Side-chain swaps in a minibinder against a Weeksellaceae outer membrane protein

A loop tyrosine, touched by both helices of a 65-residue minibinder, is the landmark of this site. It belongs to the target, an outer membrane protein beta-barrel domain-containing protein from Weeksellaceae. All structures and binding effects here are model predictions rather than experimental findings.

Target: MKKILFLLPFIGSSLLQAQKFEVSAAYGTPSVYGVGNMFADALVNIGTNSEEISGSNGVLNINALVYNHNMKWRYGLEFNVEFFEKKSQGYSTSSFISVLPRVDYFWSAADKKLRLYSGASAGILFSNGKYTDYTSNTKKNDNTAVFGFNIMPLGLRYGKDFGVFIEPNIGTRGFVNAGVSYIF

Starting binder: DAFHQISMRIMTAYMKFKKKRYLKKLEKQLKEASDDKVEMIKEYIKITKDQIKILEKIQEIQAQQ

A model of the two together, with the target as the first chain:
Amino acid sequence: MKKILFLLPFIGSSLLQAQKFEVSAAYGTPSVYGVGNMFADALVNIGTNSEEISGSNGVLNINALVYNHNMKWRYGLEFNVEFFEKKSQGYSTSSFISVLPRVDYFWSAADKKLRLYSGASAGILFSNGKYTDYTSNTKKNDNTAVFGFNIMPLGLRYGKDFGVFIEPNIGTRGFVNAGVSYIF
Amino acid sequence: DAFHQISMRIMTAYMKFKKKRYLKKLEKQLKEASDDKVEMIKEYIKITKDQIKILEKIQEIQAQQ
């Protein structure tokens, strides 16, 4: 008997208990992981006498969230994609892809158009990259997974069912992340 | 402030992780290298080890804050 078959009914029953469902899409600046990646690539360039630095193109963020009955808590899944500019040589990261369980708490009342919230997420960050194998002079893939997390100290959402939001972040989302959301 | 300190700790930890992975790739290549590439790969290994030592010292300083 597969363990995944037991998880599907559990996940389904949890969703039926939720009051409202939210989807959102946002775009942000480079993340703290992205900046760390750029600095690590800069150190490789110094060691190889290369001047190339992989720049982050920012972070695409997509969320699927549910609210509790009093609309003070929301929780669900955060997805992020961060792409980096290609380098011609050495060791480089091409992309980060992350999937994180997320929880947010709203400080503001549910009937307000402007709501303040804080949140955290933790999960997996997949790092996809390439390195030069000097024995064969070919590029090889280096794909790995690391612990990913995000702390969002204070976010602002404006709207009702349709809303816009802005969030400062430390983690897998861009340091500044802004987007749109819809609550069903 | 806490925002800056937490950010620097995450950045440093990820940099070290990436450098350690690169070091492992170089060490594997050294075992398989032809004679004409051995000295180049040894030099890259030494530089990468020195970079990891610097990152570890930075982490020690961060832990004392």

That tyrosine is target Y134. Swaps are always in the binder, and each design is made from and compared with the reference, the best binder so far.

1. Q: For binding to the target, is the S7K, Q29S design an upgrade or a downgrade? A: A large predicted downgrade. In the reference's first helix, S7 touches target F175 and Q29 hydrogen-bonds to the backbone of target T132 and Y134. The new design cannot be placed reliably, leaving the cause open.

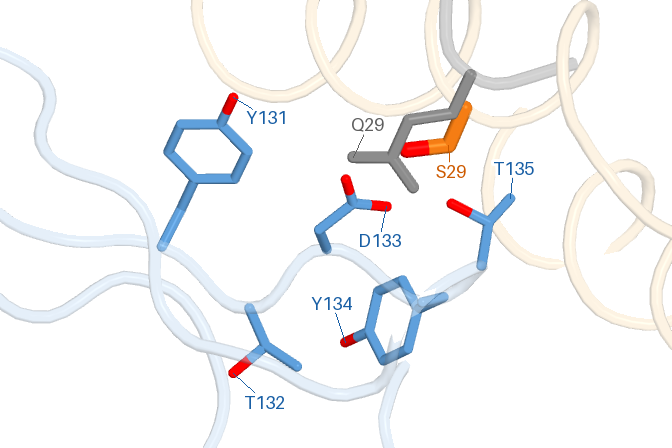
Q29S beside target Y131 to T135, with the old side chain gray, the new one orange and target residues blue. Each close-up shows one of several predicted models, with close polar atoms joined by dashes; only those that persist from model to model count as bonds in the text.

2. Q: Would you expect Q29M with I54M to loosen the binder's hold? A: No, the predicted hold tightens. M29 trades backbone hydrogen bonds for packing against target Y131, D133, Y134 and T135. On the second helix, M54 reaches target L43, where I54 has no steady contact. Either flexible, nonpolar side chain may help, and both carry forward.

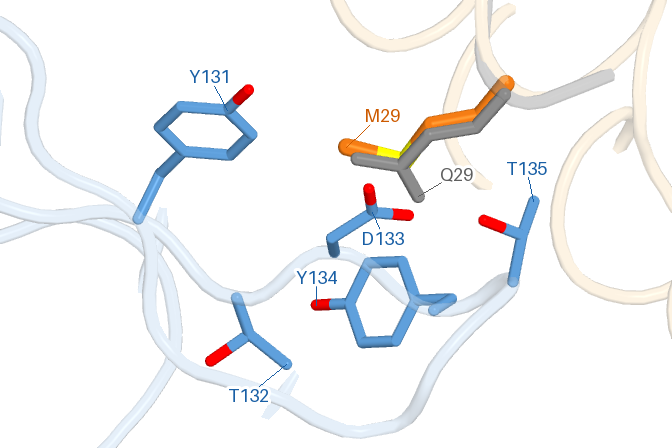
Q29M beside target Y131 to T135.

3. Q: Is K18Q with Q51E predicted to improve on the reference? A: No, a step backward. K18, in the first helix, forms a salt bridge with target D41 and hydrogen bonds with target N37 and T93. Neutral Q18 bonds only to target S127, while E51 shifts a backbone hydrogen bond from target L43 to V44. Losing the lysine's network is the likelier cost.

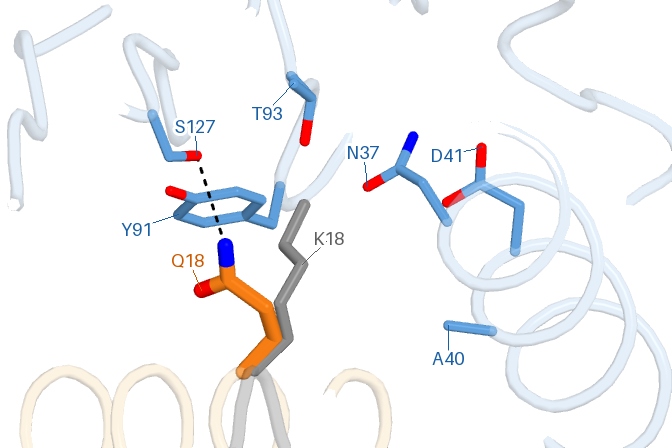
K18Q among target N37, D41, T93 and S127.

4. Q: Would K18M with M40F be preferred for engaging the target? A: No, the reference is predicted to bind far better. Methionine has no charge to offer target D41, and F40 puts a rigid ring where M40 meets target Y134. No dependable pose emerges to show which matters.

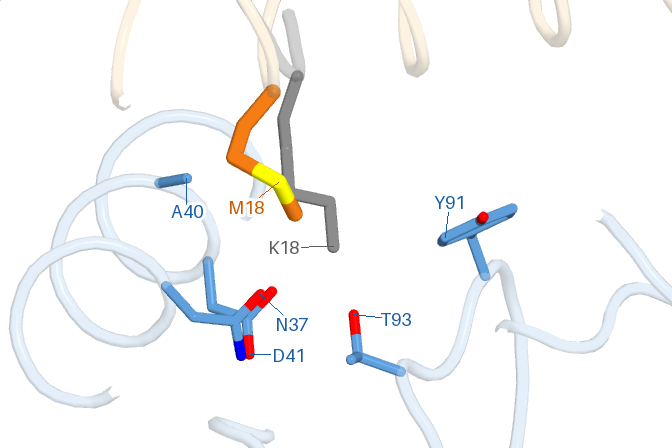
K18M near target N37, D41 and T93.

5. Q: Is K18L with Y44I an upgrade or a downgrade? A: A steep computed downgrade. Leucine cannot make the lysine's polar bonds, and Y44I removes a second-helix ring lying against target T48 and Y134. Both losses could matter, but the new pose is uncertain.

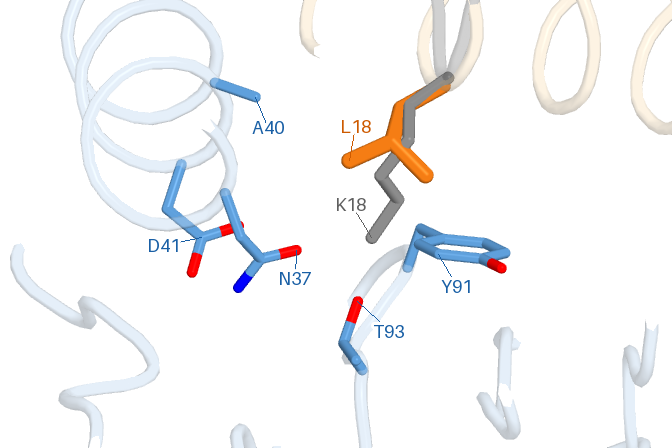
K18L near target N37, D41 and Y91.

6. Q: Would you expect S7W, R21E and Y22F to loosen the hold? A: Yes, the modelled hold loosens greatly. R21 pairs with target D142, so glutamate may be repelled there. S7W adds bulk beside target F175, and Y22F removes a hydroxyl from the ring touching target V44 and Y91. Without a trustworthy pose, these remain possibilities.

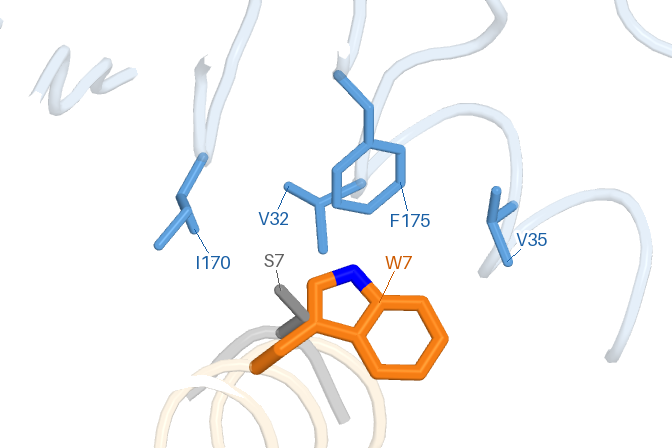
S7W near target V32, V35, I170 and F175.

7. Q: Is the S7M, Y14I, E32T design predicted to be an improvement? A: No, a long step backward. Y14 rests against target Y33, N37 and F96, whereas I14 reaches only target Y33 and G36. M7 still touches target F175, and position 32 stays peripheral, so the missing ring is the leading suspect.

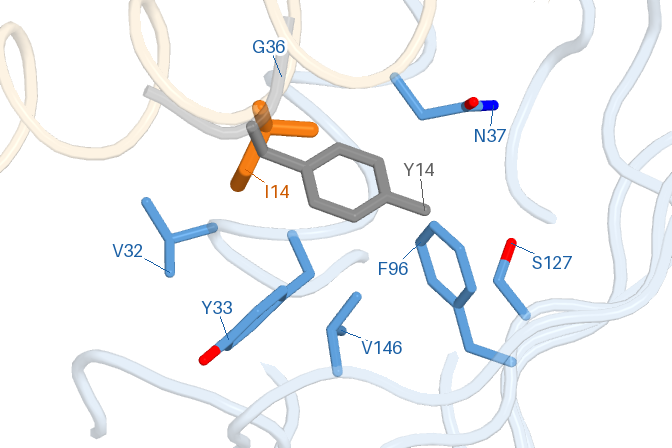
Y14I among target Y33, G36, N37 and F96.

8. Q: Would K18Y with Y44Q be preferred over the reference? A: No, predicted binding strongly favors the reference. Y18 finds target Y91, S127 and T144 but abandons the bonds to target N37, D41 and T93. Q44 keeps target Y134 and loses target T48. The new contacts apparently cannot repay these losses.

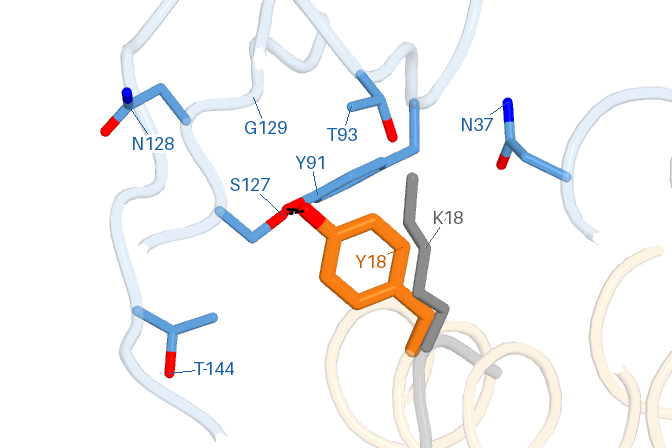
K18Y among target N37, Y91, S127 and T144.

9. Q: Is I6M with Y14R an upgrade or a downgrade? A: A large predicted downgrade. I6 touches target I170, while Y14 lies against two rings, target Y33 and F96. A flexible, charged arginine may fit there poorly, though the new complex is too uncertain to confirm it.

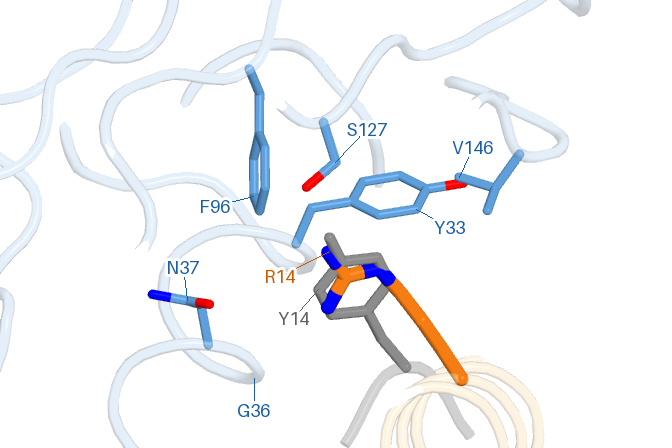
Y14R near target Y33, N37 and F96.

10. Q: Would you expect I6V with F17E to loosen the hold? A: Yes, the predicted hold loosens. V6 retains target I170, but E17 loses the phenylalanine's contacts with target strand residues T144 and V146. A carboxylate probably suits this uncharged patch less than a ring does.

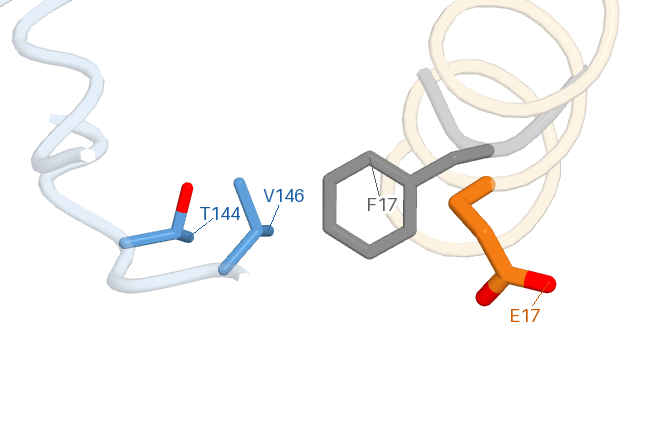
F17E beside target T144 and V146.

11. Q: Is R21K with Y44R predicted to improve on the reference? A: No, a major step backward. K21 keeps the charge but only grazes target D142 and T144, both of which R21 bonds to. R44 retains target Y134 but loses target T48. Either swap could be responsible.

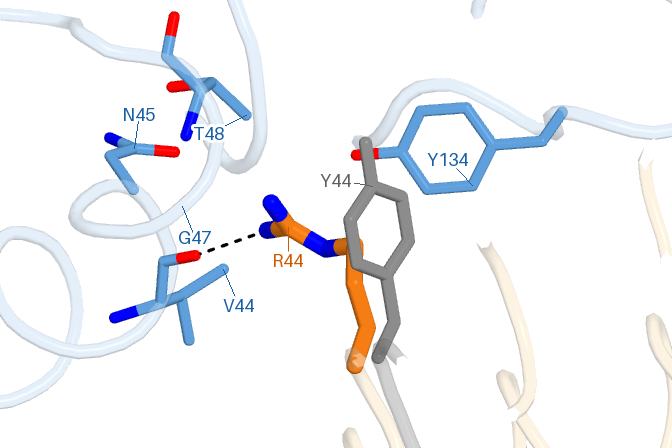
Y44R near target G47, T48 and Y134.

12. Q: Would the Y14F, M15N, R21K design be preferred? A: No, the reference is expected to bind much better. F14 leaves target Y33, N37 and F96 for target S127, T144 and V146. M15 covers target G36, F39, A40 and L43, of which polar N15 keeps only A40. K21 preserves the salt bridge this time, pointing suspicion toward the other two swaps.

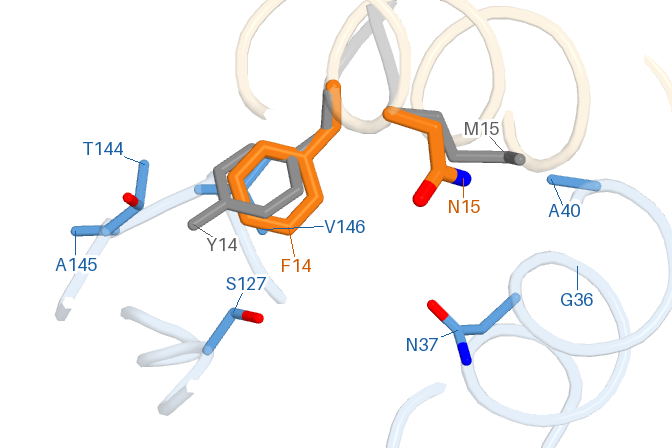
Y14F and M15N near target G36, A40, S127 and V146, with the old binder laid onto the new pose.

13. Q: Is M29S with Y44P an upgrade or a downgrade? A: A computed downgrade. S29 exchanges broad packing for a hydrogen bond to target D133. P44 hardly reaches target Y134, and proline can also disturb a helix. Thinner coverage around that tyrosine is a plausible cause.

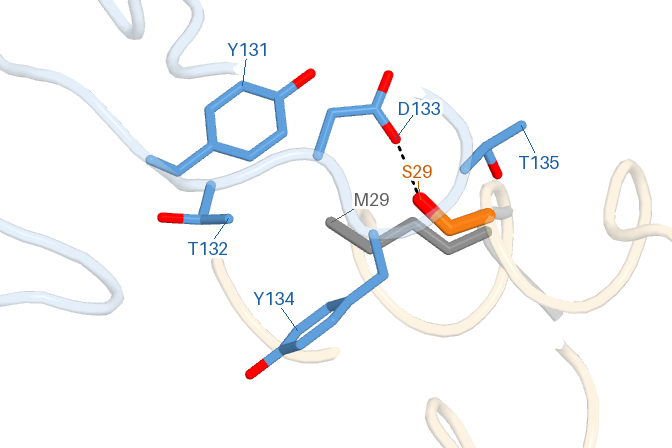
M29S beside target Y131 to T135.

14. Q: Would you expect F3M, F17Y and R21V to loosen the hold? A: Yes, the modelled hold loosens. Near the binder's N-terminus, M3 keeps target I170 and gains target P153 but loses target N169 and F175. Y17 still touches target V146, while V21 cannot bond to target D142 or T144. No single swap can be blamed.

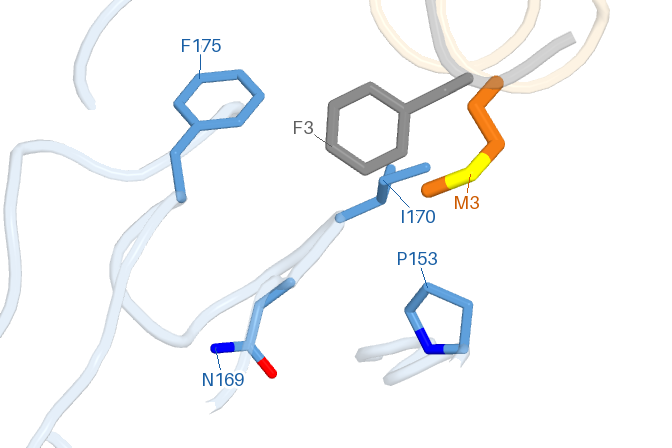
F3M among target P153, N169, I170 and F175.

15. Q: Is the I10Y, A33S, I41L design predicted to be an improvement? A: No, a step backward. I10 fits against target V32, Y33 and F149, but Y10 keeps only the last, suggesting that the ring is too bulky. S33, in the binder's loop, stays marginal, and L41 still meets target Y134.

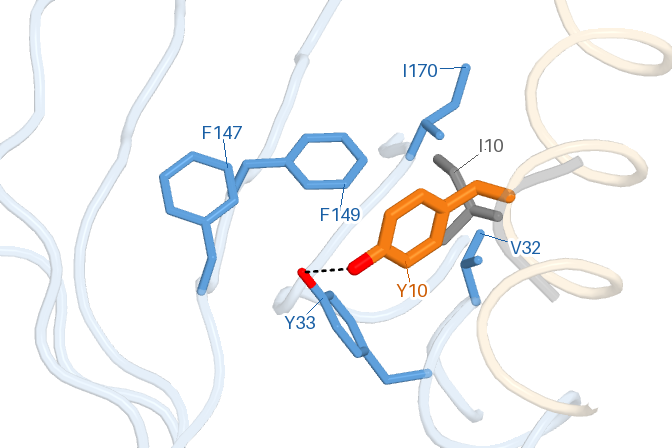
I10Y among target V32, Y33 and F149.

16. Q: Would M29F with Y44F be preferred for engaging the target? A: No, the reference binds far better in the prediction. Both positions touch target Y134 in the reference. F29 may be too rigid, or the Y44 hydroxyl may matter, but no reliable pose settles it.

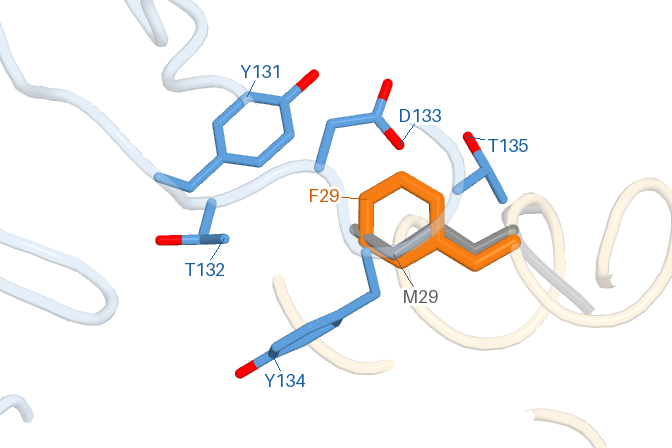
M29F beside target Y131 to T135.

17. Q: Is M11I with F17Y an upgrade or a downgrade? A: A predicted upgrade. Branched I11 stays on target helix residues V32, V35 and G36, exchanging target F175 for F39. Y17 keeps a ring on target V146 and adds a hydrogen bond to target T144, as R21 loses its own. Either could supply the gain, and both enter the reference.

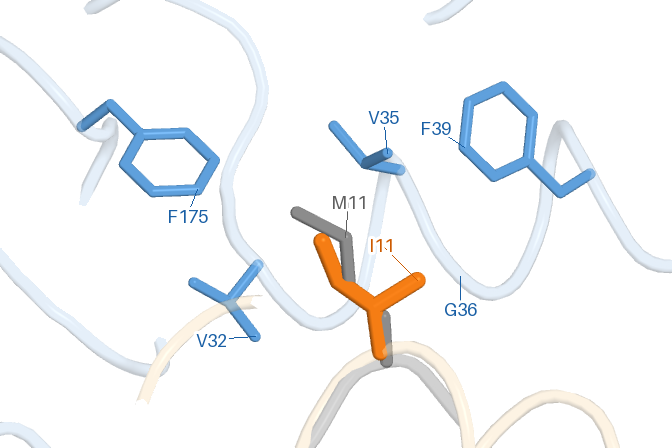
M11I among target V32, V35, G36, F39 and F175.

18. Q: Would you expect K19V, R21H and K25I to loosen the hold? A: No, the predicted hold tightens greatly. Position 19 moves from target A40 to L43, H21 hydrogen-bonds to target D142, and I25 stays against target Y131. Both salt bridges to target D142 disappear, as does Y17's hydrogen bond, so contacts alone do not explain the gain. Shorter, less flexible side chains may be cheaper to bury. All three carry forward.

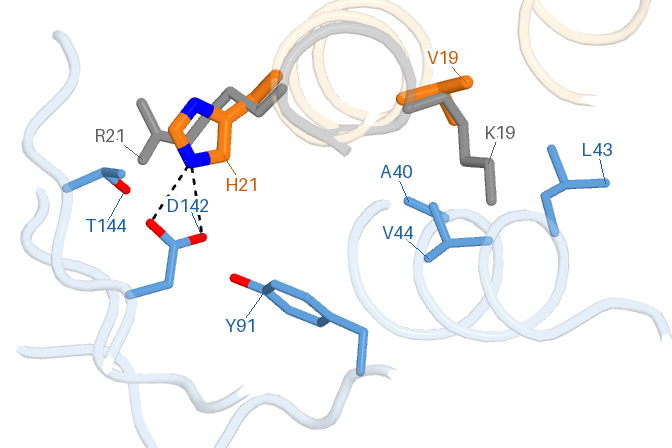
R21H and K19V near target A40, L43, D142 and T144.

Design 18 is the best overall and is predicted to bind far better than the start, with a confidently modelled interface. It carries M11I, F17Y, K19V, R21H, K25I, Q29M and I54M.

Final binder: DAFHQISMRIITAYMKYKVKHYLKILEKMLKEASDDKVEMIKEYIKITKDQIKMLEKIQEIQAQQ

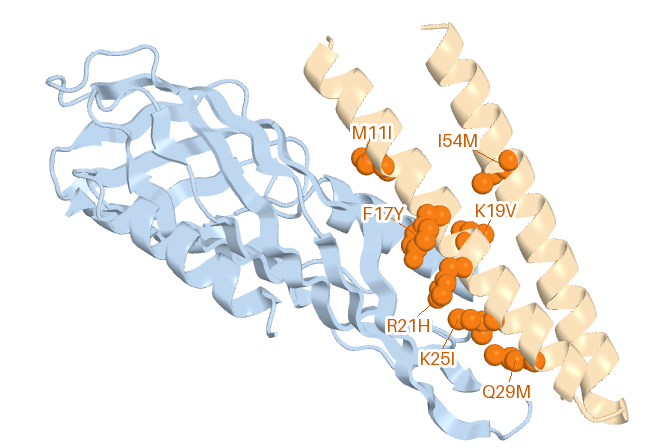
The whole final complex, with the target pale blue, the binder pale orange and side chains that differ from the start as orange spheres.

Because swaps come in groups, each position's preference is an inference. The predictions favor a first helix built around K18, bonded to target N37, D41 and T93, and Y14, set against target Y33 and F96. Around these they favor nonpolar F3, I10, I11, M15, V19 and I25, a ring at 17, histidine at 21 facing target D142, and flexible methionine at 29. On the second helix, they favor Y44 against target Y134 and M54 against target L43.

The predictions argue against replacing K18, Y14 or Y44, since every design that does so fares worse. They also disfavor designs with an acid at 17 or 21, asparagine at 15, tyrosine at 10, or serine or phenylalanine at 29.